Mutating a minibinder against a Cupriavidus phage head-tail adapter protein

The target was the phage head-tail adapter protein from Cupriavidus, possibly a single domain of it.

Target sequence: MGFDPAVFWSAFRSAGMLTTASWSGGPDFDVGFEEPETLMVEGALHVAERTIEYQTQDAPTLRRDDVVTIDGKRYRLSQTPQKQGDGFFSRAVLETAP

Starting binder: SNPKAVIKDIDTVIKAYLKAEEKPYSVRHMLLSFLTKSAILVAGSKKAKEEVVKKIEKLKKKEKDEDVKKELENIIKQVKNN

Backbone model:
């Protein structure tokens, strides 16, 4: 009636804001992937968290220590995913995985 | 990710947001998340940054929720500082 998340999600994809994550616990799913970029290697850095944001329904069993692959690189969830507000979205912090 | 495409997508998202009869967390979150990411995508174009600021300022004037207004102000600052 009022809200259709598919319209918003389509806009995210159209703008190039989503990428595909794969994992062993289920199908591939779209994520909003945030990765801090540092252009200077002088020890003065902005250390923002590396995160994914995703529709909770797309990976409802994703949990701490699971490994996701994004753009060919492996990442481990360093914390339990946090459901946001009404639970439609989840957010997880990532660290690089060997 | 060309700036013109991002600006058109911003119009689409703002229009959908304003048309939403109820604005629960997920609706507010989608709007704010999209605008925040758009700020990053337009960082390389002064003209696009100015246009994005204008669109967000216009939305802020229509917005009645003080928490959303505050977040919109934060996004405007981010666009200007990028």
């Amino acid at each position: 009636m009022g809200f259709d998340p598919a319209v918003f999600w389509s806009a995210f994809r159209s703008a190039g804001m989503l990428t595909t994550a794969s994992w062993s616990g289920g199908p591939d799913f779209d994520v909003g992937f945030e990765e801090p970029e540092t252009l200077m290697v002088e020890g003065a850095l902005h250390v923002a968290e590396r995160t994914i944001e995703y529709q909770t329904q797309d990976a409802p069993t994703l949990r701490r220590d699971d490994v996701v692959t994004i753009d060919g690189k492996r990442y481990r969830l360093s914390q339990t995913p946090q459901k946001q507000g009404d639970g439609f979205f989840s957010r997880a912090v990532l660290e690089t995985a060997p | 990710s060309n700036p013109k495409a991002v600006i058109k997508d911003i119009d689409t998202v703002i229009k959908a947001y304003l048309k939403a009869e109820e604005k629960p967390y997920s609706v507010r979150h989608m709007l704010l998340s999209f605008l925040t990411k758009s700020a990053i995508l337009v960082a390389g174009s002064k003209k696009a940054k100015e246009e994005v600021v204008k669109k967000i300022e216009k939305l802020k004037k229509k917005e009645k929720d003080e928490d959303v207004k505050k977040e919109l102000e934060n996004i405007i600052k981010q666009v200007k500082n990028n």

All structures and effects here were computed rather than measured, with each outcome coming from a comparison of predicted interfaces.

1. The first candidate carried Tyr25→Gln and Lys37→Arg, and predicted affinity was essentially unchanged, so the starting binder remained the best design so far. In the binder's second helix, Tyr25 had rested against target Gln84 and Gly85, whereas Gln made no lasting contact. Arg37, like Lys, lay against target Met17 and formed a salt bridge with Glu34, as suits another long, positive side chain. Binder Leu31 also gained contact with target Phe8, which may have offset the loss at position 25.

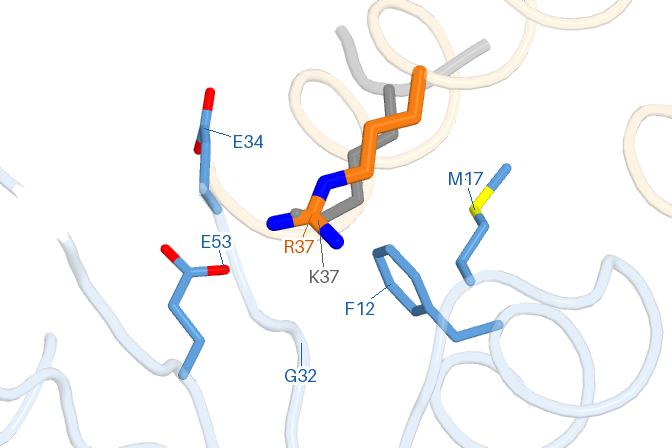
Binder Lys37→Arg near target Phe12, Met17 and Glu34, with the old side chain in gray, the new one in orange and target residues in blue. Dashes in these pictures mark polar contacts in a single prediction; a bond that most other predictions lack is treated as absent in the text.

2. Tyr17→Arg with Phe34→Ile was predicted to impair binding, and neither was kept. Tyr17, in the binder's first helix, had only grazed target Phe8, but Phe34, in the second, had covered a nonpolar patch formed by target Ala11, Phe12, Ala15 and Met17. The candidate could not be placed reliably on the target. The smaller, branched Ile may have filled that patch poorly, though Arg17 could also have contributed.

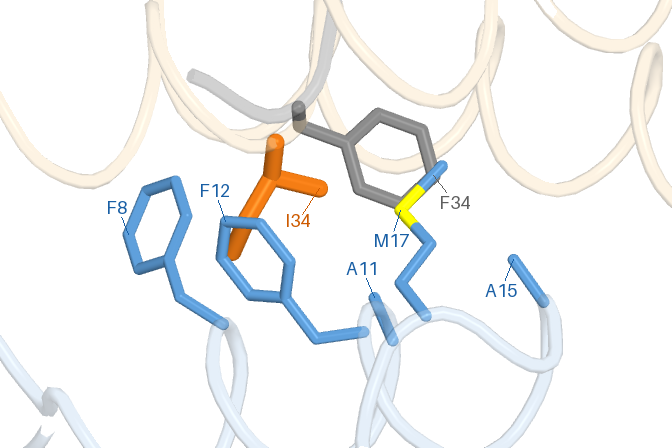
Binder Phe34→Ile, overlaid on the earlier design's pose, with target Ala11, Phe12, Ala15 and Met17.

3. Combining Ser26→Ala and Phe34→Lys decreased predicted affinity. Ser26, early in the binder's second helix, had hydrogen-bonded to target Asp86 and sat against Phe88. Ala has no hydroxyl to offer, and Lys would bring a charge to the greasy patch under binder Phe34. Either could have mattered, but no dependable model of the complex emerged, and both were dropped.

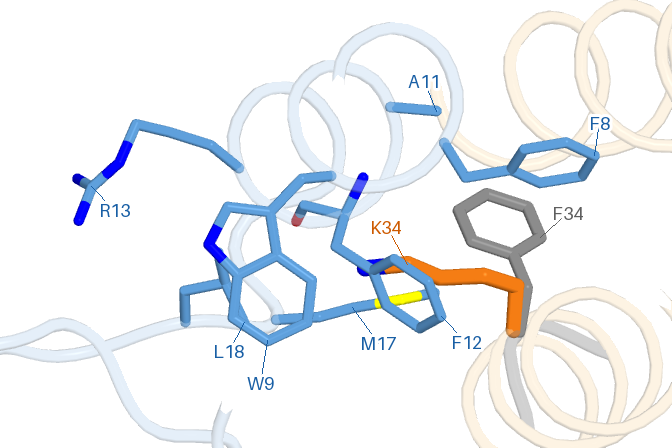
Binder Phe34→Lys, superimposed on the earlier design's pose, near target Ala11, Phe12 and Met17.

4. Phe34→Asp together with Lys37→Tyr was predicted to be harmful and was set aside. The binder's position on the target was again uncertain. Asp is short and charged, an unlikely substitute for a ring on a hydrophobic surface, and Tyr cannot reproduce the salt bridge from binder Lys37 to target Glu34.

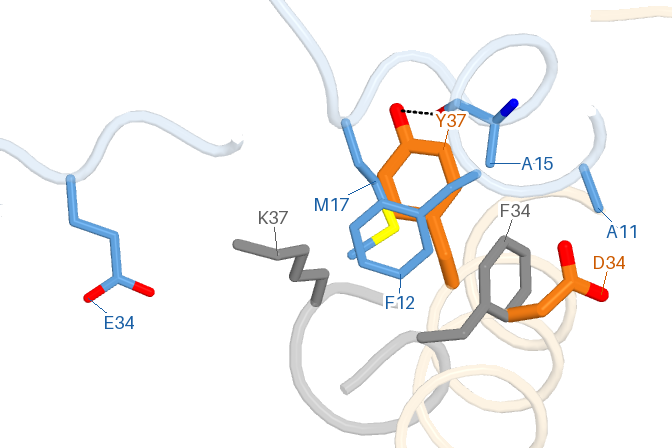
Binder Phe34→Asp and Lys37→Tyr with target Ala11, Phe12, Ala15, Met17 and Glu34.

5. With Thr12→Val and Val27→Ala, predicted affinity increased sharply, and this became the best design so far. Thr12, in the binder's first helix, had made no consistent contact, while Val brushed target Val7. Ala27, in the second helix, kept Val27's contact with target Phe3. Elsewhere, binder Ala16 reached target Val7, binder Pro24 met target Phe3, and the backbone of binder Tyr25 hydrogen-bonded to target Asp86. Less bulk at 27 may have let the binder settle closer, although the two mutations were not separated.

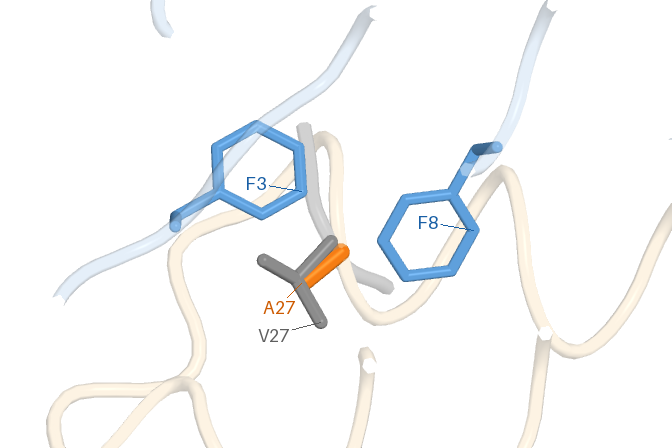
Binder Val27→Ala beside target Phe3 and Phe8.

6. Tyr25→Asn alone was predicted to diminish binding greatly and was discarded. Asn gave up Tyr's contacts with target Gln84 and Gly85, along with the backbone hydrogen bond to Asp86. Binder Ser26 lost its own backbone bond to Asp86 and its contact with target Phe3, and binder Ala16 came away from target Phe8. The ring probably helped seat this end of the helix on the target loop. Gln had been tolerated here in candidate 1, but alongside another mutation and before Tyr25's backbone bond had appeared.

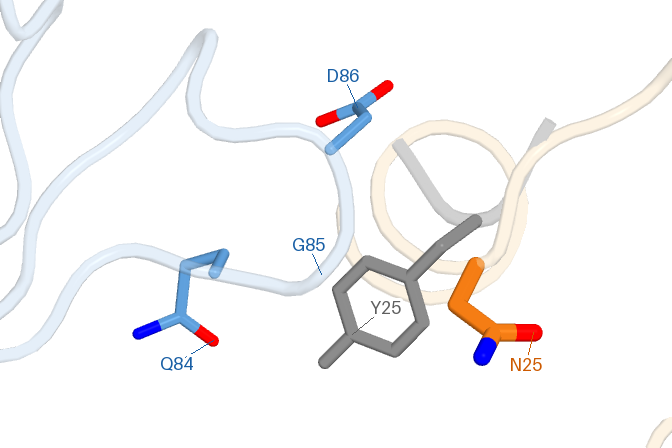
Binder Tyr25→Asn at the target loop of Gln84, Gly85 and Asp86.

7. The pair Val13→Tyr and Met30→Phe was predicted to be very harmful and was not retained. Val13, in the binder's first helix, had leaned on target Phe8, while Met30, in the second, had nestled among target Phe8, Trp9, Phe12 and Phe89. The candidate had no trustworthy docked arrangement. Flexible Met can adapt to an aromatic pocket in ways a rigid ring cannot, and Tyr may have been too large at 13.

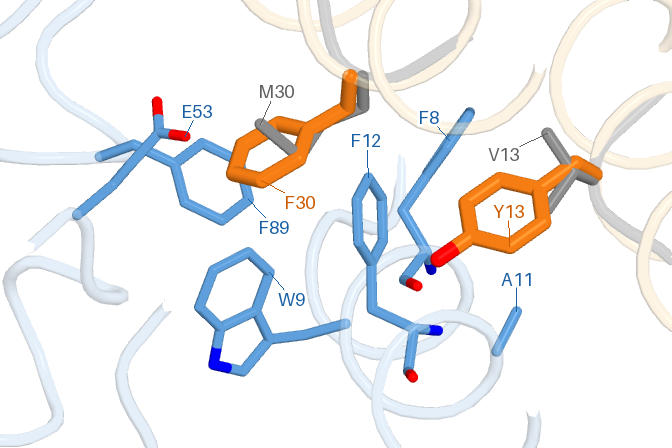
Binder Met30→Phe and Val13→Tyr, laid onto the earlier design's pose, near target Phe8, Trp9, Phe12 and Phe89.

8. Predicted affinity decreased with Asp9→Leu and Ala16→Ile, both in the binder's first helix, so they were left behind. Asp9 had hydrogen-bonded to target Ser14 and the backbone of Ala15, and Leu replaced those bonds with nonpolar contact. Ile16 touched target Val7 and Phe8 just as Ala had. Binder His29 gained packing against target Glu53, but binder Ala20 lost target Phe3. Extra bulk at either position may have nudged the helix out of place.

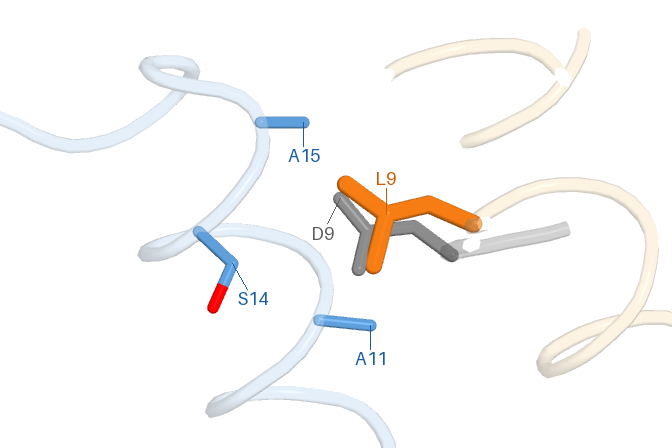
Binder Asp9→Leu next to target Ala11, Ser14 and Ala15.

9. Thr36→Ser, in the binder's second helix, was predicted to impair binding and was not adopted. Neither side chain made sustained contact with the target, and the only addition was a hydrogen bond from binder Ser1 to the backbone of target Ala15. The contacts did not explain this result.

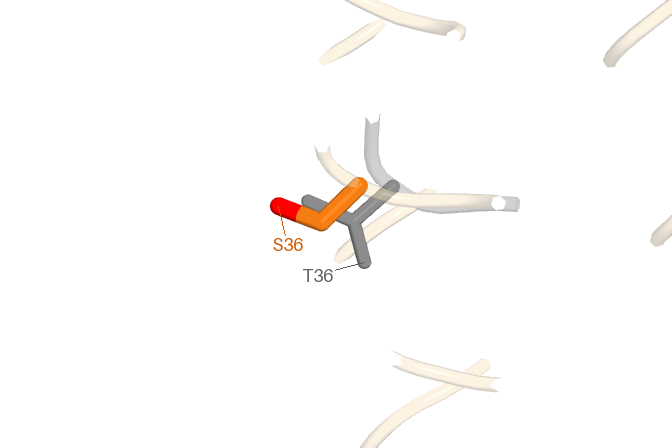
Binder Thr36→Ser, with no target residue near enough to be drawn.

10. Ala27→Leu caused a large decrease in predicted affinity, so Ala stayed. Leu reached target Phe8 as well as Phe3, and binder His29 gained packing against target Glu53. However, the contacts gained in candidate 5 disappeared: binder Ala16 with target Val7, binder Pro24 with target Phe3, and the binder Tyr25 backbone bond to target Asp86. Since they had also been absent with Val, a larger residue at 27 probably acted as a wedge, touching more of the target itself while holding other residues away.

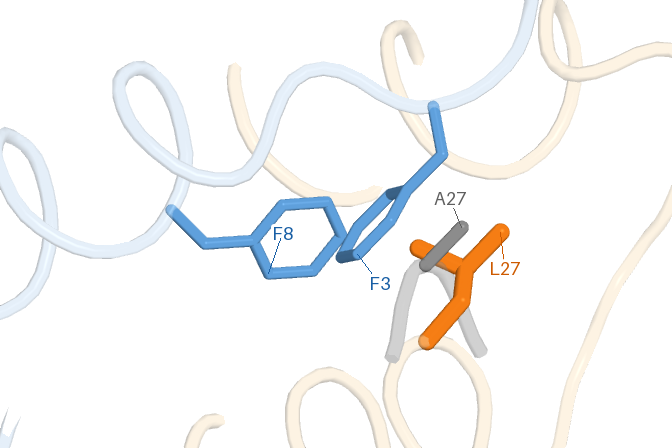
Binder Ala27→Leu facing target Phe3 and Phe8.

11. Val13→Phe plus Met30→Gly was predicted to diminish binding severely, and both were abandoned. The complex could not be modelled with confidence. Gly would leave the pocket of target Phe8, Trp9, Phe12 and Phe89 empty and tends to destabilize helices, while Phe13 might crowd target Phe8. As in candidate 7, the two positions changed together, so their effects could not be told apart.

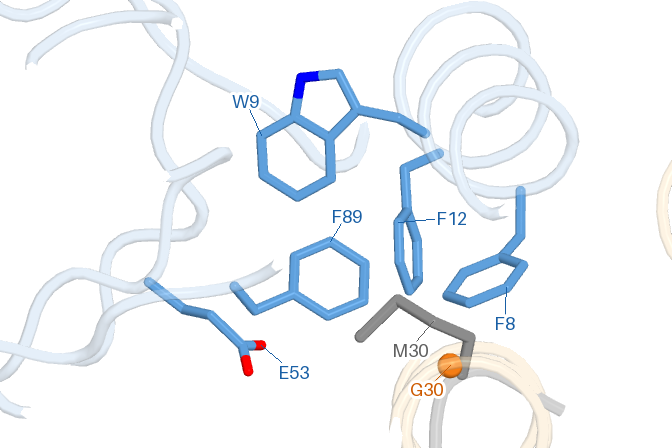
Binder Met30→Gly with target Phe8, Trp9, Phe12 and Phe89.

12. The single mutation Ala16→Ser was predicted to be harmful and went no further. Ala had touched both Val7 and Phe8 of the target, whereas Ser held only Val7. A hydroxyl was probably a poor match for these hydrophobic neighbours. Together with the less clear-cut Ile result in candidate 8, this suggested a site suited to something small and nonpolar.

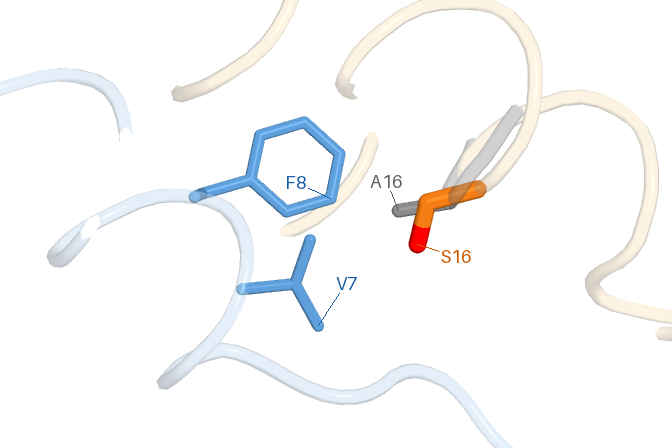
Binder Ala16→Ser opposite target Val7 and Phe8.

13. Ile10→Ala was predicted to improve binding and was carried forward in the best design so far. Neither residue at this first-helix position engaged the target consistently, but neighbouring binder Asp9 gained packing against target Ala11 and Ala15. The effect was presumably indirect, perhaps a small shift in how the helix sat.

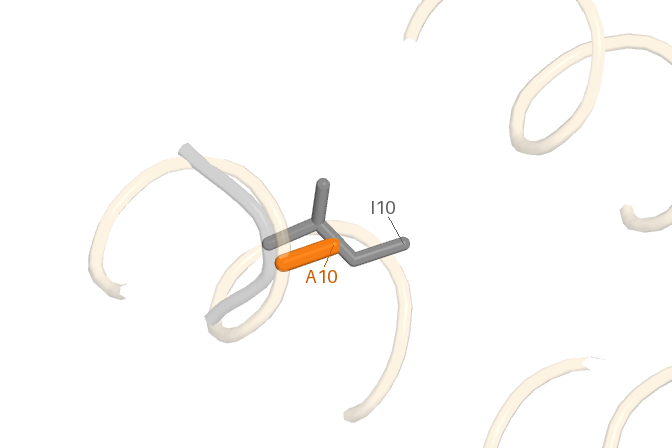
Binder Ile10→Ala, which has no target residue close enough to show.

14. Asp9→Gly with Val42→Ile was predicted to boost binding, and both joined the best design so far. Asp9 had lain against target Ala11, Ser14 and Ala15 and hydrogen-bonded to the last two. Gly made only glancing contact with Ala11, but binder Val12 now rested against that residue. Position 42, in the second helix, had no regular target contact as either Val or Ile. Removing the Asp side chain may have allowed a closer approach, though Ile42 could have contributed through the binder's own fold.

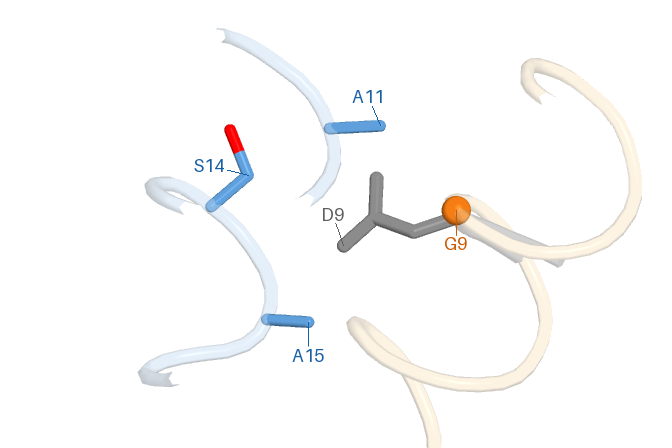
Binder Asp9→Gly near target Ala11, Ser14 and Ala15.

15. When Ala27→Leu was paired with Phe34→Leu, predicted affinity fell steeply, and neither was kept. No convincing bound arrangement was found. Binder Ala27 had sat against target Phe3, and binder Phe34 on the patch around target Phe12 and Met17. Because Leu27 alone had already been predicted to be very harmful, this candidate said little about whether Leu could serve at 34.

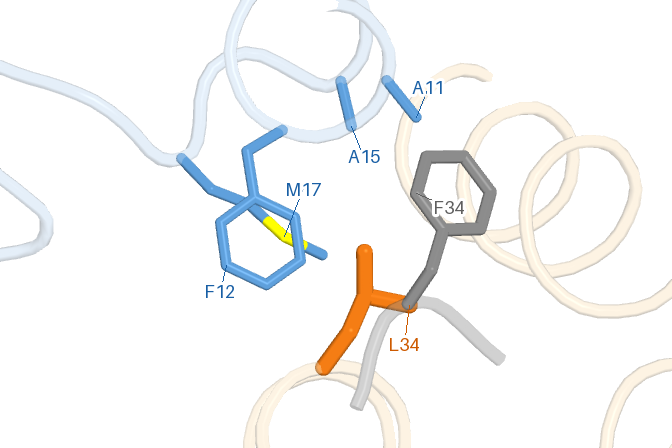
Binder Phe34→Leu over target Ala11, Phe12, Ala15 and Met17.

16. Gly9→Thr was predicted to impair binding, so Gly remained. Thr made fuller contact with target Ala11, but binder Val12 lost its contact with the same residue. A side chain at 9 seemed to keep the helix at a distance, which would also fit the results with Asp and Leu.

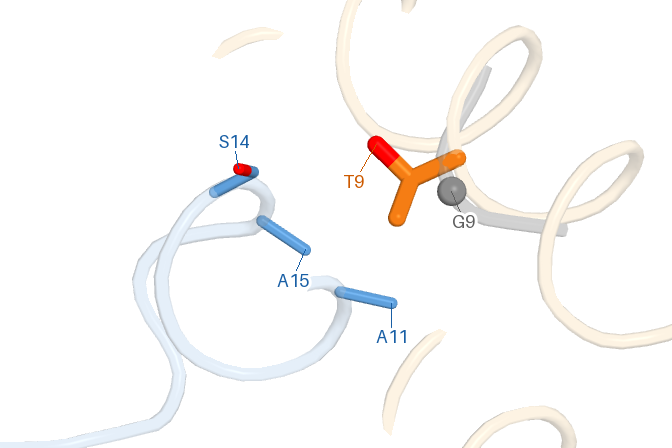
Binder Gly9→Thr alongside target Ala11, Ser14 and Ala15.

17. Ser26→His and Leu31→Met together were predicted to be strongly harmful and were dropped. Ser26 had fitted among target Phe3, Phe88 and Phe89, bonding to Asp86 through both side chain and backbone. His kept Phe3 and Phe89 but lost Phe88 and the bonds. Binder Tyr25 also lost target Gly85 and its bond to Asp86, and binder Ser33 parted from target Phe12. Met31, like Leu, only skimmed target Phe8, so an oversized His was the likelier cause, though it was not tested alone.

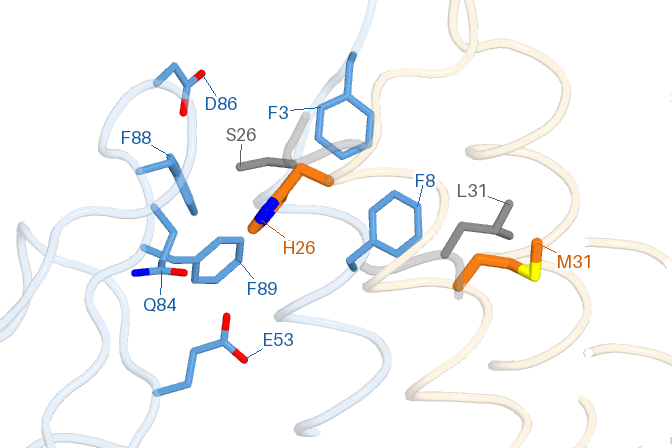
Binder Ser26→His and Leu31→Met with target Phe3, Phe8, Asp86, Phe88 and Phe89.

The best design overall was candidate 14, carrying Asp9→Gly, Ile10→Ala, Thr12→Val, Val27→Ala and Val42→Ile. Its interface was modelled with confidence, and its predicted binding was far better than that of the starting binder.

Final binder: SNPKAVIKGADVVIKAYLKAEEKPYSARHMLLSFLTKSAILIAGSKKAKEEVVKKIEKLKKKEKDEDVKKELENIIKQVKNN

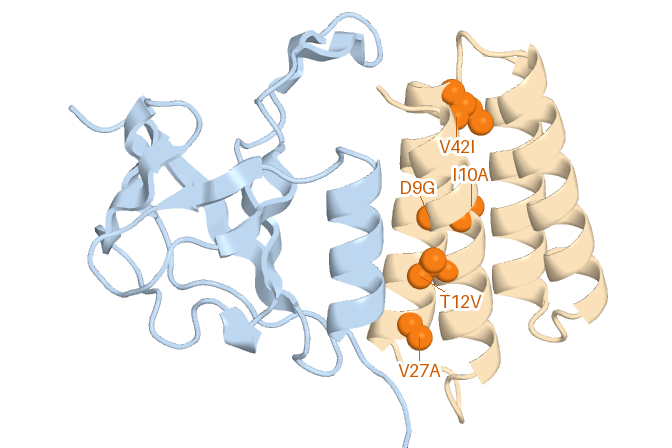
The whole final complex, with the target in pale blue, the binder in pale orange and side chains that differ from the start as orange spheres.

For this target, the predictions favored a hydrophobic core on the binder's second helix: flexible Met30 among target Phe8, Trp9, Phe12 and Phe89, and aromatic Phe34 over target Ala11, Phe12, Ala15 and Met17. Every replacement of either was predicted to be harmful, though always in a double mutant. At one end of that helix, the predictions favored the ring of binder Tyr25 and the small hydroxyl side chain of Ser26 against the target's Gln84 to Asp86 loop. Toward the other, a long, positive residue at 37 paired with target Glu34. Binder His29, bonded to target Glu53, and Leu41, against target Met17, also contributed contacts but were never varied.

Around that core, the predictions favored small residues: Gly at binder position 9, Ala at 10, 16 and 27, and modest nonpolar Val at 12 and 13. They argued against bulk at 9, 26 and 27, rings at 13, a polar group at 16, charge at 34, and trading Tyr25 for Asn. A larger side chain that made more contact itself could still lower predicted affinity, apparently by keeping the rest of the binder from settling onto the target.